# Designing a nanobody against a TatD DNase

The target is a TatD DNase family protein from Bacteroidota: MEWIDTHTHLFLPEFDADRDAVIQRALQTGVKYMLLPNIDENSLQSLYACATQYADCCKAMMGLHPCSVNREVKKQLQIIAKQFDENKFIAVGEIGLDYYWDLTYRAEQLEAFRTQLHWAGEWHLPVSVHSRSSLDDCIQEIKNIQRGQLKGVFHCFTGTIEQAKQIIDLGFALGIGGVITFPKSTALRETISQIPPAHIVLETDAPYLSPVPFRGKRNESSRIPYIAQTLSSLYDLHESEIARITTANALRIFPI

The starting nanobody, with both chains numbered sequentially: QVQLVESGGGLVQAGGSLRLSCAASGLSLNDYDLGWFRQAPGKEREFVAAITRLGITKYADSVKGRFTISRDNSKNTQYLQMNSLKPEDTAVYYCAAVPYDDGEGDRDDPYWGQGTQVTVSS

Every structure and binding effect here comes from computation, not experiment.

1. The binder's D33 touches target W101 and forms a salt bridge with R132. Its R53 meets target Y208 near the like-charged R132, and G105 has no stable partner. Is D33E+R53L+G105F expected to raise or lower affinity? Prediction: neither, so the start remains the working design. E33 adds a hydrogen bond to W101, L53 holds Y208, and F105 finds no partner. Binder D31 loses target L209, so gains and losses may cancel.

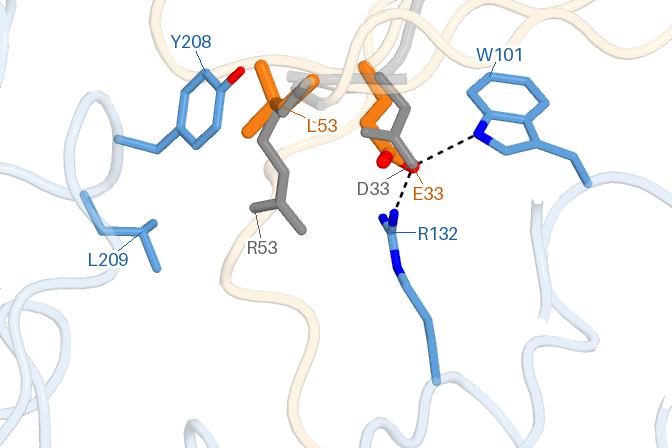
R53L and D33E near W101, R132 and Y208, with old side chains gray, new ones orange and target residues blue. In every panel, a dashed line is a polar contact in that particular model; only those that persist from model to model count as bonds in the text.

2. Binder D31 pairs with target R215 and touches L209, while E104 hydrogen-bonds to the backbone of target T186. Which way does D31R+E104N move binding? Prediction: downward. R31 only grazes target G216, and N104 loses its hold. Putting a positive charge where an acid paired with arginine is a likely cost, though both swaps remove contacts.

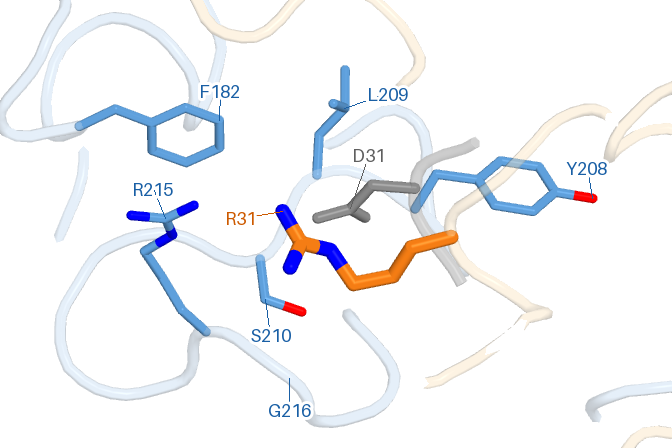
D31R near target L209, R215 and G216.

3. Binder L54 nestles among target H9, I39 and H65, and D108 makes a backbone hydrogen bond to target Y100. Would L54T+D108I mature affinity? Prediction: no, it erodes it. I108 keeps that bond. T54 touches I39 and Y208 but neither histidine, suggesting that threonine is too small for this pocket.

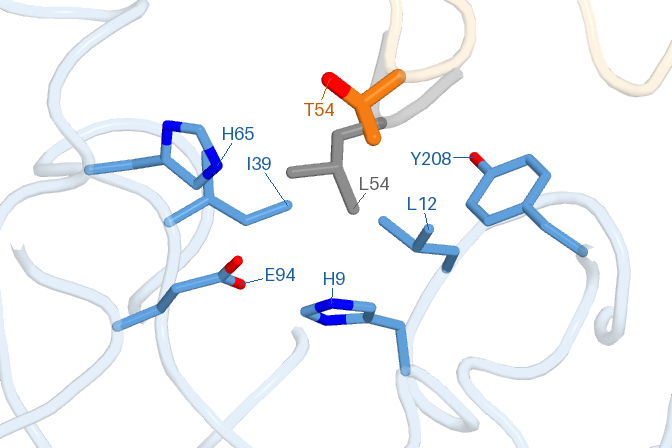
L54T among target H9, I39, H65 and Y208.

4. Binder S28 brushes target G216, and D33 pairs with target R132 beside W101. How does S28Q+D33I affect recognition? Prediction: it suffers. Q28 rests against G216 and I33 against target Y100 and W101, but the salt bridge to R132 is gone. Extra nonpolar contact probably cannot replace that charge pairing.

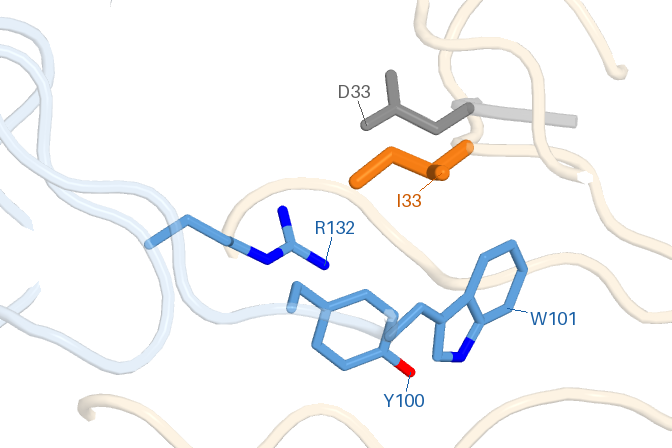
D33I beside target Y100, W101 and R132.

5. Binder L54 occupies the histidine-lined pocket, E104 bonds to target T186, and P110 skims target Y100. Is L54A+E104F+P110L likely to make the binder stickier? Prediction: no, far less sticky. No reliable bound arrangement emerges, so there are no contacts to interpret. Alanine would leave much of the pocket empty, but the other swaps may contribute.

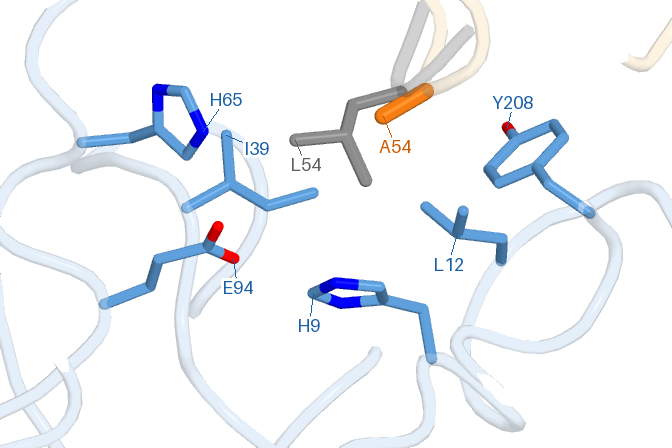
L54A laid onto the earlier pose, near target H9, I39 and H65.

6. Binder D31 engages target L209 and R215, T52 touches target C67, and L54 sits in the pocket. Should D31P+T52N+L54G enhance or reduce affinity? Prediction: reduce it greatly. Again the model cannot place the binder with confidence. Glycine removes the pocket's side chain and proline removes an acid while constraining the backbone, either of which could hurt.

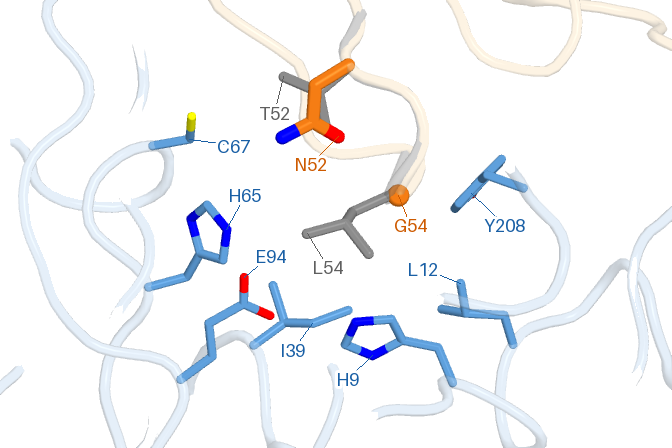
L54G and T52N laid onto the earlier pose, near target H9, I39, H65 and C67.

7. Binder D33 meets target W101 and R132, L54 meets H9, I39 and H65, and G105 is unengaged. In which direction does D33E+L54F+G105F take binding? Prediction: upward, making this the working design. The pose shifts, and F54 adds target L12 and Y208 to leucine's contacts. E33 hydrogen-bonds to W101, and binder R53 pairs with target D205. Since the other two swaps appeared in the neutral first trial, a better-filled pocket is the likeliest explanation, though L54F is never tested alone.

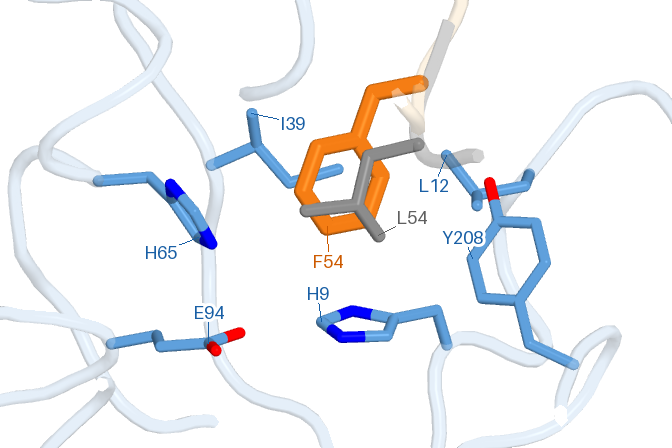
L54F among target H9, L12, I39, H65 and Y208.

8. Binder G35 and P110 lightly touch target W101 and Y100, respectively. Is G35E+P110V an affinity-maturing change? Prediction: no, affinity falls. V110 makes no lasting contact. E35 reaches both target rings, but W101 loses binder F37 and F47 and its hydrogen bond with E33. Glycine probably leaves room that the tryptophan needs.

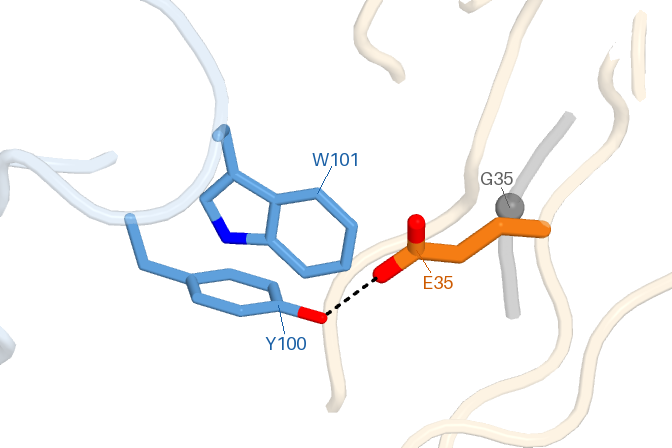
G35E beside target Y100 and W101.

9. Binder G35 borders target W101, and D108 now forms a salt bridge with target K184. What does G35R+D108E do to recognition? Prediction: it suffers badly. E108 loses K184, and R35 leans on W101, which sheds the same partners as in the previous trial. The same disruption from opposite charges points to crowding at position 35.

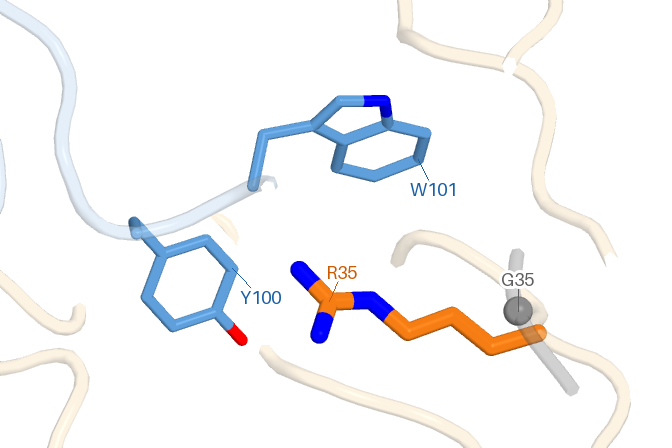
G35R beside target Y100 and W101.

10. Binder K58 hydrogen-bonds to the backbone of target C67, and binder D102 grazes target R132. Does K58W+D102Q make for a stickier binder? Prediction: no, a much less sticky one. W58 keeps the bond and touches target C67 and D102, while Q102 has no steady partner. Binder T52 loses W101, and F54 loses its backbone bond to Y208. These modest changes do not explain so large a drop.

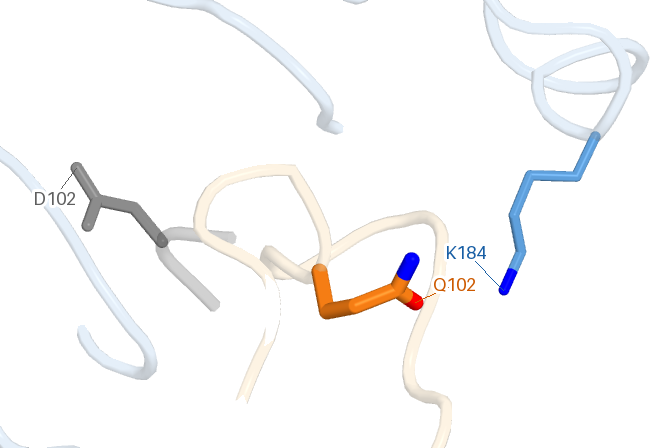
D102Q near target K184, with the old binder laid onto the new pose.

11. Binder D102 has only glancing contact with target R132, and G103 makes a backbone hydrogen bond to target T158. Is D102S+G103D expected to help or hurt affinity? Prediction: help, and both swaps join the working design. S102 hydrogen-bonds to target Y100 and R132, while D103 bonds to target S133, including backbone to backbone. Short polar side chains seem to let this binder loop fit more closely, though their contributions cannot be separated.

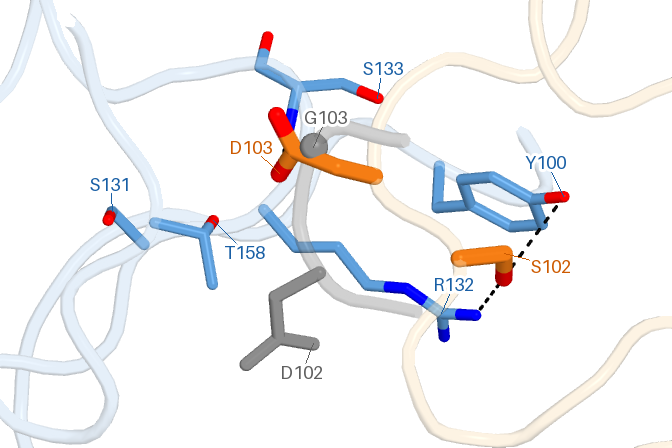
D102S and G103D near target Y100, R132, S133 and T158, with the old binder laid onto the new pose.

12. Binder A50 touches target W101, and binder Y100 lies against target Y208. Where does A50I+Y100T send binding? Prediction: downward. I50 keeps W101, but T100 only skims target R132, Y208 and L209. Losing the aromatic ring is a plausible cause, although isoleucine might also crowd W101.

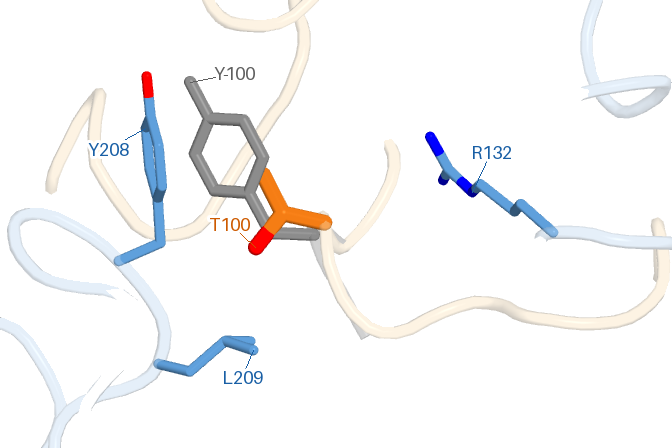
Y100T near target R132, Y208 and L209.

13. Binder T52 touches target W101, and K58 bonds to the backbone of target C67. Would T52I+K58F count as affinity maturation? Prediction: yes, and it becomes the working design. I52 spans C67 and W101, while F58 trades the hydrogen bond for contact with target W101 and D102. Binder S28 and N30 also gain bonds to target G216. A fuller hydrophobic wall around W101 probably outweighs the lost bonds, including two from binder S102.

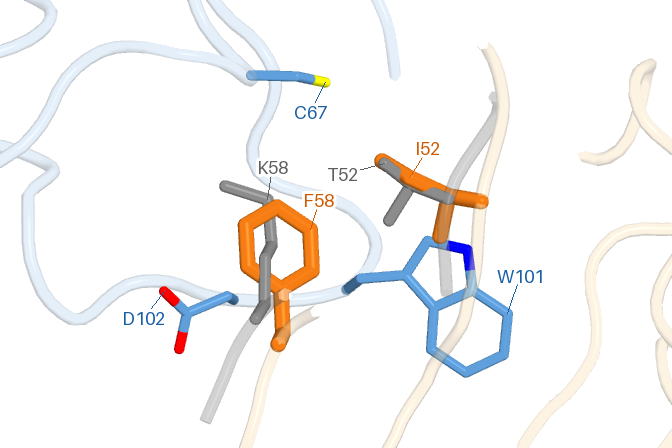
K58F and T52I around target C67, W101 and D102.

14. Binder F54 fills the pocket, and F105 now rests on target Y100. How does recognition fare with F54T+F105V? Prediction: it suffers greatly. T54 keeps only I39 and a backbone bond to Y208, and V105 falls out of contact. Both lost rings may matter, and the result fits the earlier setbacks with small residues at 54.

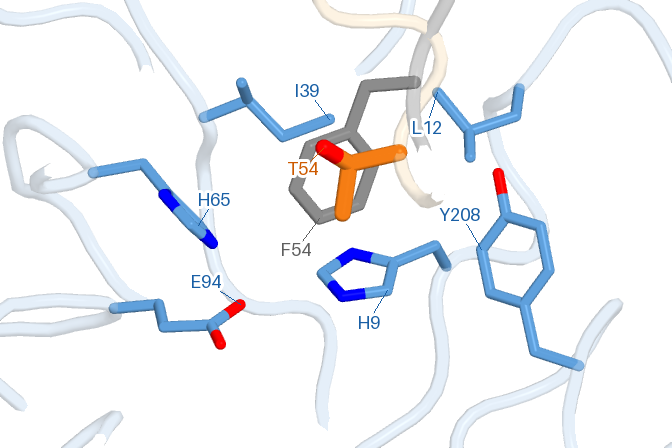
F54T among target H9, L12, I39, H65 and Y208.

15. Binder R53 touches target Y208 and pairs with D205, while I56 covers target C67 and S68. Is R53L+I56F likely to add stickiness? Prediction: no, it loses some. F56 adds target I39, but L53 retains only Y208. R53L appeared in the neutral first trial, when there was no D205 salt bridge to lose. That pairing may now matter, or F56 may be too bulky.

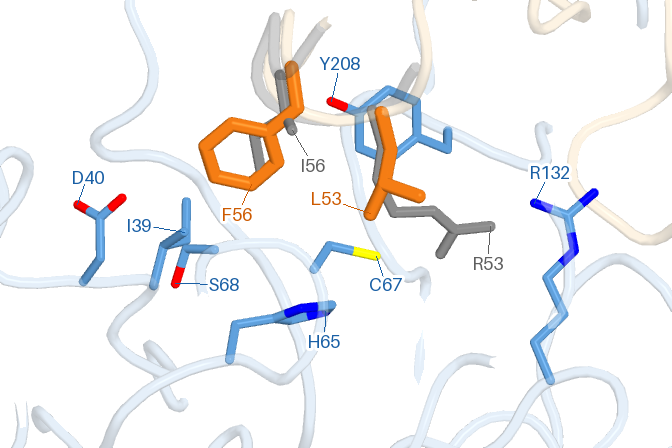
R53L and I56F near target I39, C67, S68, R132 and Y208.

16. Binder L34 brushes target W101, and I52 bridges C67 and W101. Binder D101 touches target V179 and F182 and pairs with K184. Should L34F+I52S+D101Y strengthen or weaken affinity? Prediction: weaken it sharply. The pose shifts, F34 still only brushes W101, and S52 disengages. Y101 adds target L209 but gives up the salt bridge. Lost packing and lost charge pairing probably both contribute.

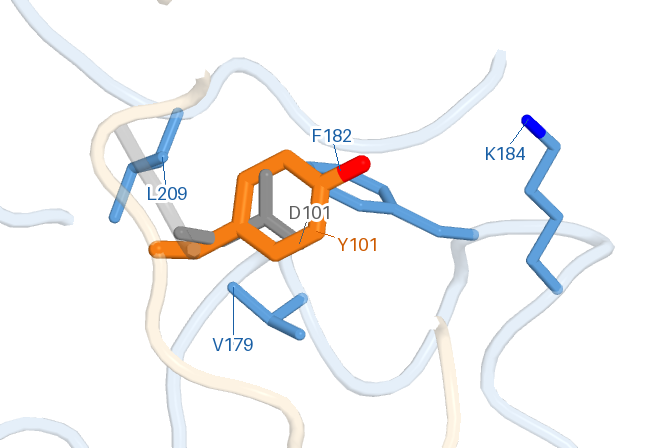
D101Y near target V179, F182, K184 and L209.

17. Binder I56 covers target C67 and S68, and binder Y100 contacts target Y208 and L209. Which way does binding go with I56V+Y100W? Prediction: downward. W100 keeps the same partners, while the shorter V56 barely reaches its own. Looser packing at 56 is the visible loss, though a cost from tryptophan cannot be excluded.

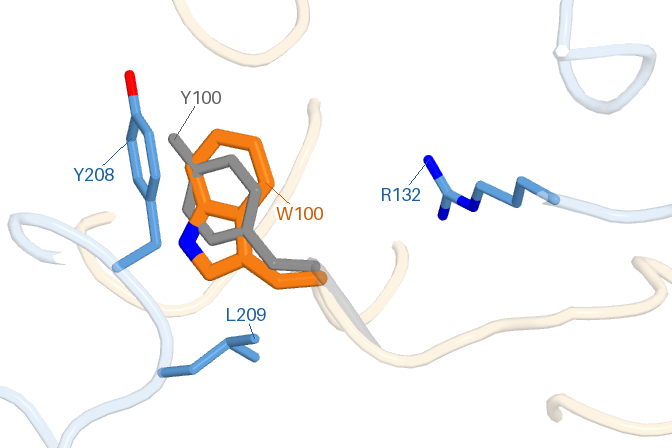
Y100W near target R132, Y208 and L209.

The best design comes from trial 13 and carries D33E+T52I+L54F+K58F+D102S+G103D+G105F. It is predicted to bind far better than the start, with a confidently modelled interface.

Its sequence: QVQLVESGGGLVQAGGSLRLSCAASGLSLNDYELGWFRQAPGKEREFVAAIIRFGITFYADSVKGRFTISRDNSKNTQYLQMNSLKPEDTAVYYCAAVPYDSDEFDRDDPYWGQGTQVTVSS

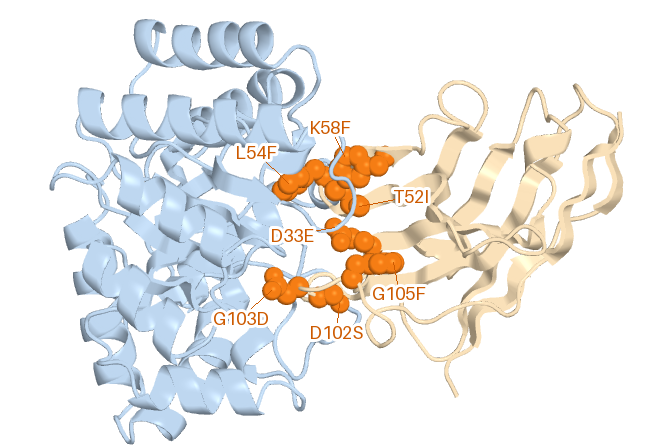
The final complex, with the target pale blue, the binder pale orange and changed side chains as orange spheres.

So what does this target want? The predictions favor a large hydrophobic side chain at binder position 54, with phenylalanine the best of those tried, in the pocket formed by target H9, L12, I39, H65 and Y208. They also favor enclosing target W101 with binder F37, F47, A50, I52 and F58, while G35 leaves it room. Binder I56 suits target C67 and S68, and binder Y100 suits target Y208 and L209.

Around that packing, the favored designs pair binder D31 with target R215, E33 with R132, R53 with D205 and D101 with K184. Short polar residues at binder 102 and 103 follow the target's R132 and S133.

The predictions argue against shrinking binder positions 52, 54, 56 or 100, placing long side chains at 35, or giving up salt bridges for extra bulk. Every trial combines swaps, so each single-position preference remains an inference.